The target is the acyl-CoA thioesterase-like N-terminal HotDog domain-containing protein from Pseudomonadota.

Target sequence: MNTTSLALFIEQSPYALNYGTEILSAEEYVECVTQWREIFTGNPLLRAWHGGIVSGVLELTGTLAAIRAANNQNCGLISINTSYLRPTSGDKAMFSRANIVRSGKQIQTINAVAWQNSLEEPTAIASLTFVNAR

Starting nanobody, numbered sequentially along the chain: QVQLVESGGGLVQAGGSLRLSCAASGFTFRIERMAWYRQAPGKEREWVAAINVDDGSTRYADSVKGRFTISRDNAKNTVYLQMNSLKPEDTAVYYCNVITADDKGDRDSYWGQGTQVTVSA

The predicted pose of the binder on its target:
Amino acid sequence: MNTTSLALFIEQSPYALNYGTEILSAEEYVECVTQWREIFTGNPLLRAWHGGIVSGVLELTGTLAAIRAANNQNCGLISINTSYLRPTSGDKAMFSRANIVRSGKQIQTINAVAWQNSLEEPTAIASLTFVNAR
Amino acid sequence: QVQLVESGGGLVQAGGSLRLSCAASGFTFRIERMAWYRQAPGKEREWVAAINVDDGSTRYADSVKGRFTISRDNAKNTVYLQMNSLKPEDTAVYYCNVITADDKGDRDSYWGQGTQVTVSA
């Protein structure tokens, strides 16, 4: 398990530290938790996470998966496509997972999912493409 | 049912030490990770340290590395935070946080009520 090496990447990344995302496991796939903060509020009437924050956490989780698969911190995001399936409820933690779909020499394709209650009821999903730096 | 009870807070002079405890009870799902957070007056709650139950690995915020140590009891449902070389900026309410996992890999997050730590100059 390479959780410690990925945690060092987070510690050196200002945008990752801003979310407060914590790696739970990094065996077959990378799995994380992000705790609720009031500044994450997107819809104050529903007290839901802003969609931009949800997509940003999915990007971070996917970046960690890409770095682990390439054994290389120099991965650049080419695209992220996020679909919001349900409101991500405020005052609750958000869990995220990323798995490799394809890992080539230059390109990595990654799926990511966010949930709160059950993996069977995701709040958002994303498809990500990374380029490995030369 | 599920309870997280923090203890060990108090008033201490700068350079001193405290040991916080968090006793977890009533959990029916496997505890995967135990952590300490803190919240200073007028600031947001921030992560301090975590310990993964499965492999015992530990992680620390940069601000506490070398001064704080997180550990678990062999009985496995109590986590400690040994705080040495305390500074006034360590003044905060310290919270215990637990992540559980069930057999399907679904997770939940639980918080304690907090214990006050005050470090005087």

All structures and binding effects here are computed predictions, not measurements.

Compared with the starting design, could you tell me whether the binder mutations D106I and R107S improve binding? No, predicted binding declines sharply. In the starting CDR3, D106 hydrogen-bonds to target S118 and the backbone of L119, while R107 forms a salt bridge with target E31 and lies against L24 and F95. The variant cannot be placed reliably on the target, and this trial cannot divide the blame.

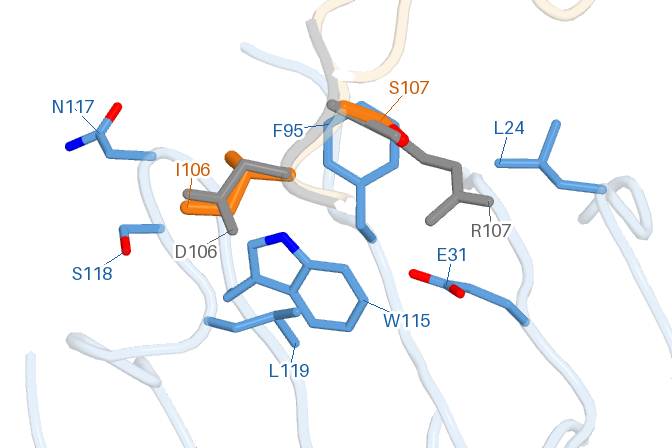
D106I and R107S, overlaid on the earlier pose near target E31, F95 and S118, with old side chains gray, new ones orange and target residues blue. Dashes in these pictures mark polar contacts in a single prediction; the text follows the consensus of the predictions, so the two can differ.

What is your verdict on R107V alone: a help, a hindrance, or neither? A major hindrance, by prediction. No dependable binding arrangement emerges. Valine is short and uncharged, so it probably sacrifices both the salt bridge to target E31 and the reach to F95.

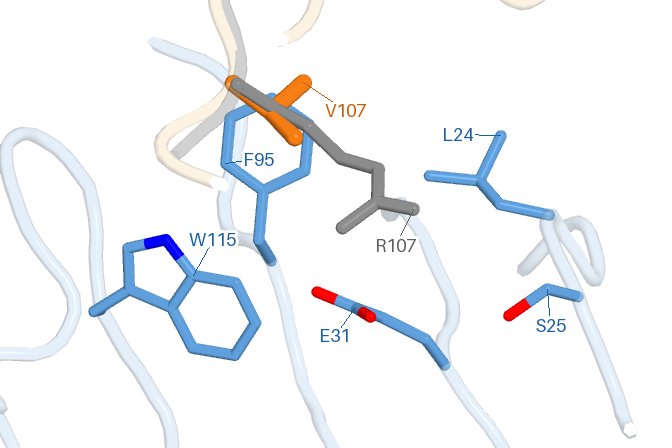
R107V, overlaid on the earlier pose near target L24, E31 and F95.

Would you judge that N52L with S109D makes a better or a worse binder? A far worse one is predicted. In CDR2, N52 hydrogen-bonds to the backbone of target L24, whereas leucine only rests against that residue. In CDR3, position 109 loses its hydrogen bond to target Q35, and the whole nanobody sits differently. Either loss could matter.

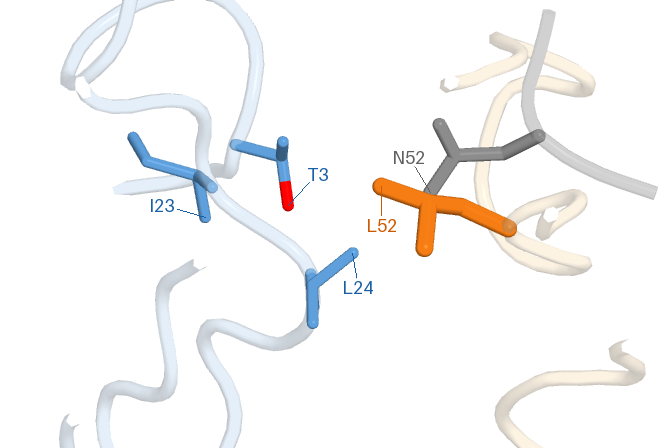
N52L beside target T3, I23 and L24.

Is R33W with D106N predicted to strengthen or weaken binding? To weaken it greatly. Tryptophan cannot keep the salt bridge from CDR1 residue R33 to target E22, and asparagine removes the charge beside target S118. With the variant's placement uncertain, its new contacts are unknown.

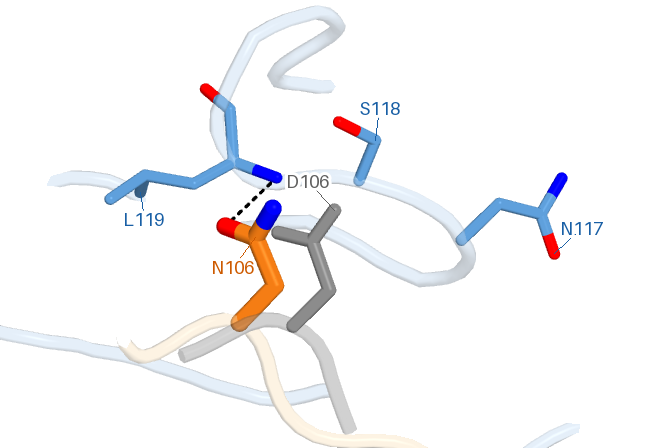
D106N beside target N117, S118 and L119.

Could D106V with D108E cost the binder some grip? Yes, the modelled grip loosens drastically. Valine's side chain cannot make the hydrogen bonds that D106 offers the target loop, while D108, also in CDR3, only grazes target F95. Position 106 is thus the likelier culprit, though no reliable complex is available to check.

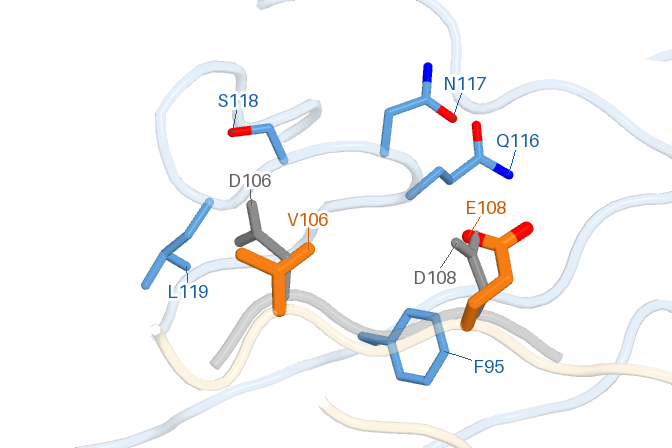
D106V and D108E near target F95, S118 and L119.

Frankly, is D106W bad news for binding? Yes, predicted binding suffers badly. Again the nanobody finds no convincing placement, and this time position 106 alone is responsible. The target loop around S118 seems to prefer a small, polar partner to a bulky ring.

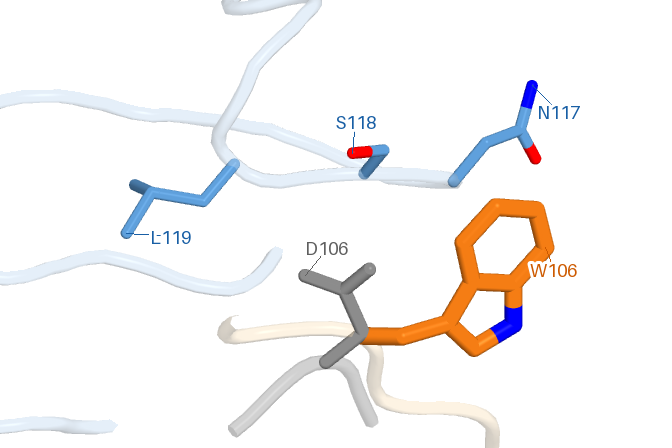
D106W beside target N117, S118 and L119.

Against the incumbent, still the starting design, does R33L with S57G improve binding? Yes, predicted binding improves greatly, and both mutations carry forward. L33 gives up the salt bridge but still presses against target E22 and L24. Position 57 in CDR2 has no lasting contact before or after, although glycine may let the loop settle differently. Elsewhere, binder D55 gains a hydrogen bond to target T3, and binder D62 no longer sits near the like charge of target E11. Neither mutation can claim sole credit.

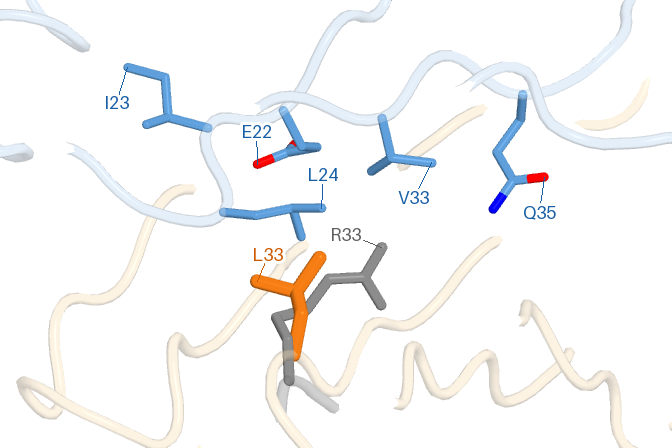
R33L among target E22, L24 and V33.

How would you call E32L with D108W: help, hindrance, or neither? A predicted help, and the pair joins the incumbent. In CDR1, a glutamate that hardly reaches target L24 becomes a leucine nestled against it, a plausible hydrophobic match. W108 merely brushes target F95, as aspartate does. Binder N52 gains a hydrogen bond to the target's I23 backbone, and R107 now meets target W115. The gain comes despite D106 losing its bond to target L119 and binder D54 approaching the like-charged target E27.

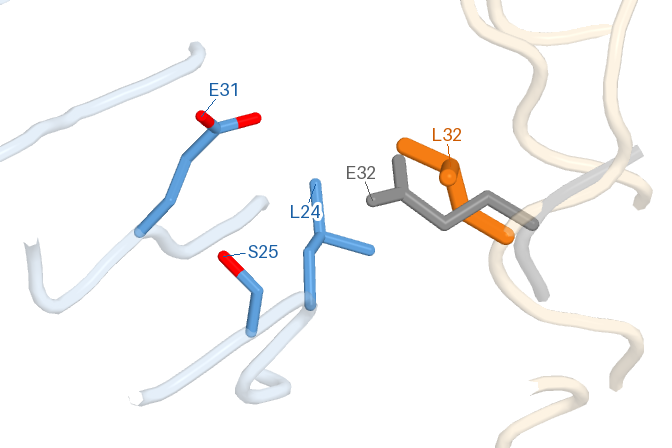
E32L beside target L24, S25 and E31.

Could I trouble you to assess whether L32R makes a better or a worse binder? Neither; predicted binding stays comparable, and L32 remains. Arginine trades packing against target L24 for a hydrogen bond to its backbone, while the CDR3 backbone gains bonds to target W115 and N117. Extra hydrogen bonds need not pay, perhaps because they replace bonds to water.

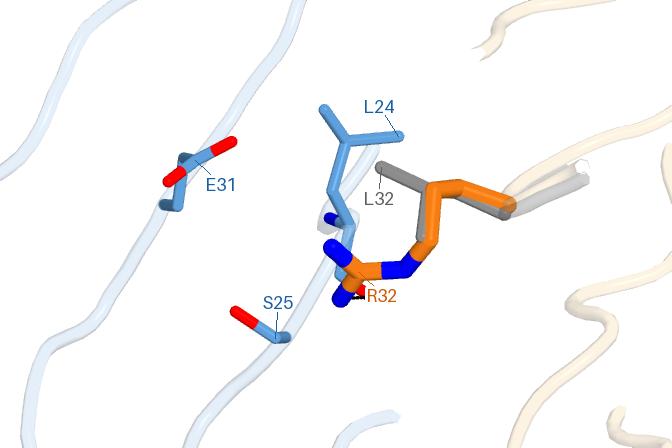
L32R beside target L24, S25 and E31.

Is the reversion L33R expected to strengthen or weaken binding? Neither; the prediction is about the same, so the incumbent keeps L33. Arginine restores the salt bridge to target E22 and still contacts L24, but binder L32 loses its packing and S109 its hydrogen bond. These changes may offset one another, which cautions against crediting leucine alone for the earlier gain.

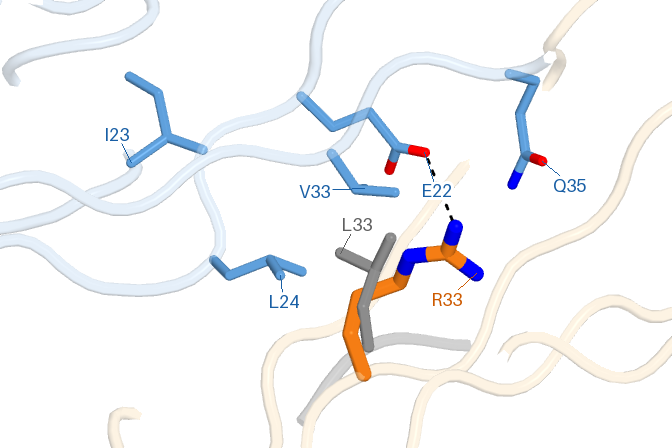
L33R among target E22, L24 and Q35.

Might L32D with D106V loosen the binder's hold? Yes, the computed hold is far weaker. D32 no longer engages target L24, a hydrophobic residue ill suited to a short, charged side chain. V106 leaves target S118 and only skims N117, while binder R107 loses contact with target W115. Both mutations may contribute.

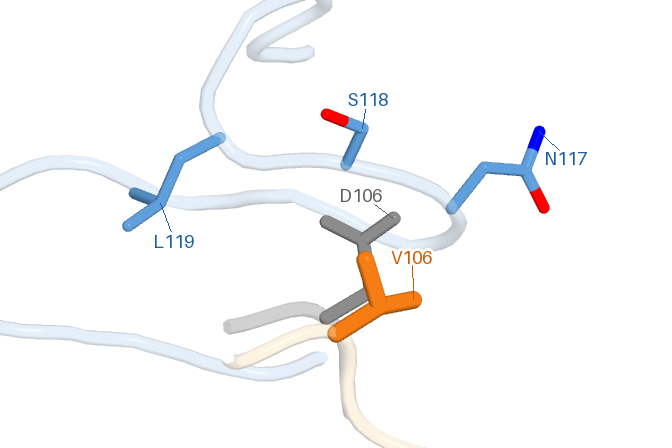
D106V beside target N117, S118 and L119.

Plainly put, is L33R with N52D bad news? Yes, predicted binding suffers severely. R33 pairs with target E22, but D52 loses the hydrogen bond to the target's I23 backbone, and binder positions 32 and 33 both come away from target L24. Since L33R alone is neutral, suspicion falls on N52D or the combination. Unlike asparagine, aspartate has no side-chain donor for a backbone carbonyl.

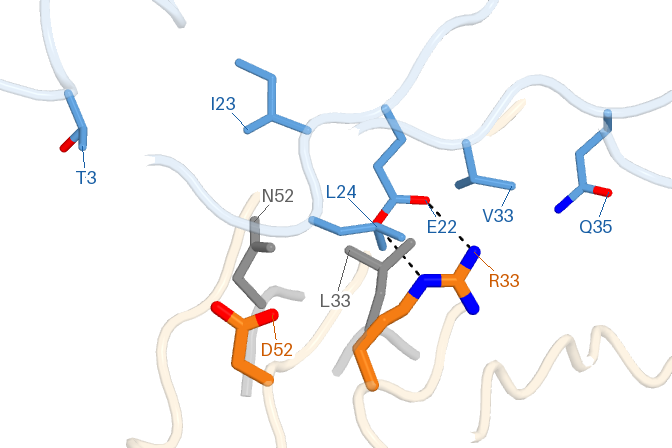
L33R and N52D near target E22, I23 and L24.

Compared with the incumbent, does S109D improve binding? No, predicted binding is on a par, and serine stays. Aspartate preserves the hydrogen bond to target Q35 and adds contact with A93, while binder R59 leaves target A7. This tolerance suggests that N52L drives the loss in their joint trial, although the background differs.

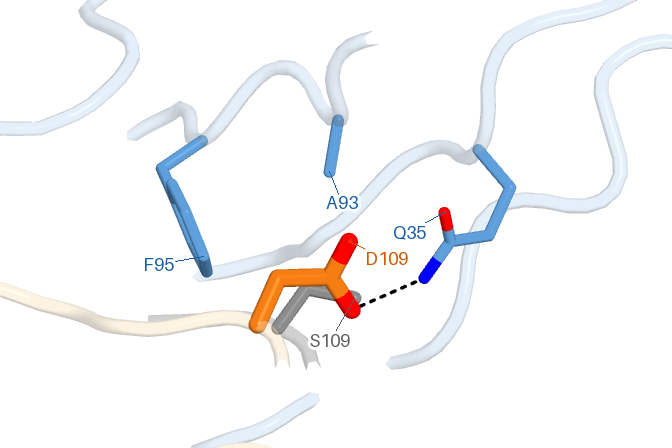
S109D beside target Q35, A93 and F95.

May I have your verdict on R107Y: help, hindrance, or neither? A large predicted hindrance. Tyrosine lies against target L24, E31, F95 and W115, but replaces the salt bridge to E31 with a hydrogen bond, and binder L32 loses its contact with target L24. Together with the valine result, this suggests that packing cannot substitute for the positive charge.

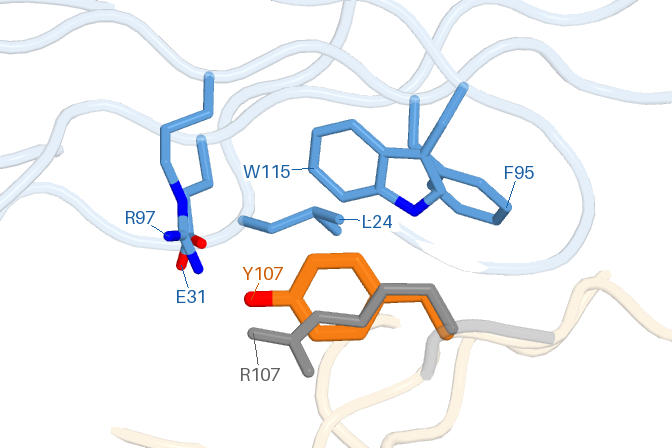
R107Y among target L24, E31, F95 and W115.

Would you expect a better or a worse binder from R59E with D106Q? A much worse one, as modelled. Reversing the charge at CDR2 position 59 removes its salt bridge to target E22. The nanobody adopts another pose, with E59 against target N2, T4 and S5, and Q106 away from target S118, scarcely reaching R37. The two effects cannot be separated.

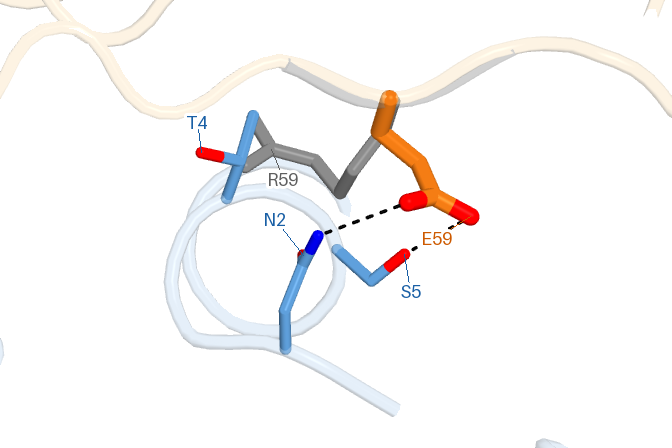
R59E near target N2, T4 and S5, with the old binder overlaid on the new pose.

Is W108N predicted to strengthen or weaken binding? To strengthen it, and this variant becomes the incumbent. Both side chains make only glancing contact with target F95, so the contacts do not explain the gain.

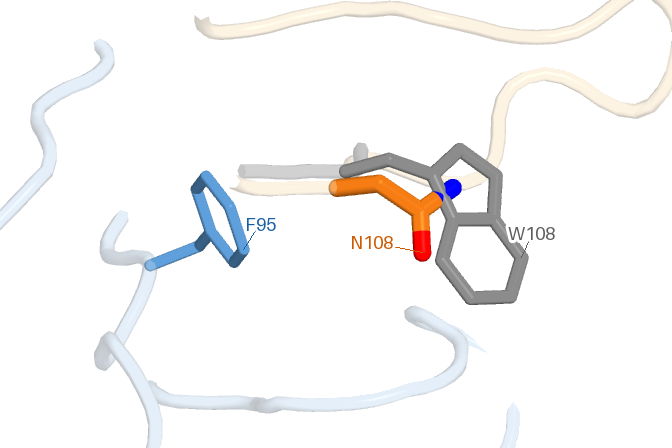
W108N beside target F95.

The best design carries E32L, R33L, S57G and D108N, and is predicted to bind far better than the start, with a confidently modelled interface: QVQLVESGGGLVQAGGSLRLSCAASGFTFRILLMAWYRQAPGKEREWVAAINVDDGGTRYADSVKGRFTISRDNAKNTVYLQMNSLKPEDTAVYYCNVITADDKGDRNSYWGQGTQVTVSA

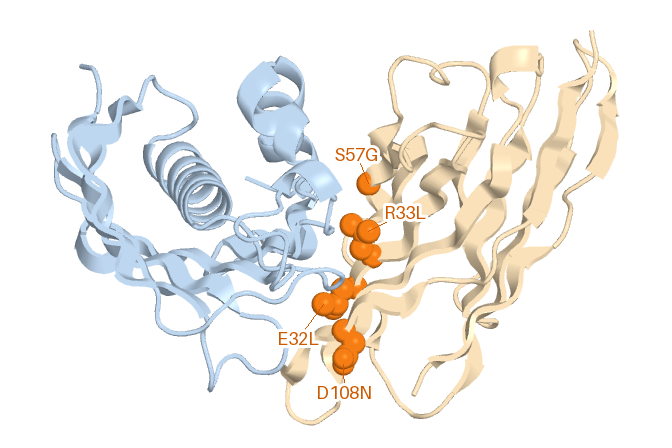
The final complex, with the target pale blue, the binder pale orange and the side chains that differ from the start as orange spheres.

The predictions favor a binder that covers the target's hydrophobic strand residues L24, V33 and F95, here using L32, L33 and I99, and surrounds them with matched polar contacts. The clearest preferences are arginine at binder position 107, pairing with target E31 while lying against F95 and W115, and aspartate at 106, beside target S118. Paired trials also point to asparagine at 52, bonding to the target's I23 and L24 backbone, and more tentatively to arginine at 59, which finally pairs with target E11 and E22. Binder N97, S109 and W111 gather around target Q35, while framework E44 and W47 meet target R37 and E22, respectively; of these binder positions, only 109 is tested.

The predictions tolerate arginine at 32 or 33 and aspartate at 109, and prefer asparagine to tryptophan at 108. G57 belongs to a favored pair, but its own contribution is unknown. They argue against uncharged residues at 107 and against replacing D106, and, on the weaker evidence of paired mutations, against replacing N52 or putting aspartate at 32 or glutamate at 59.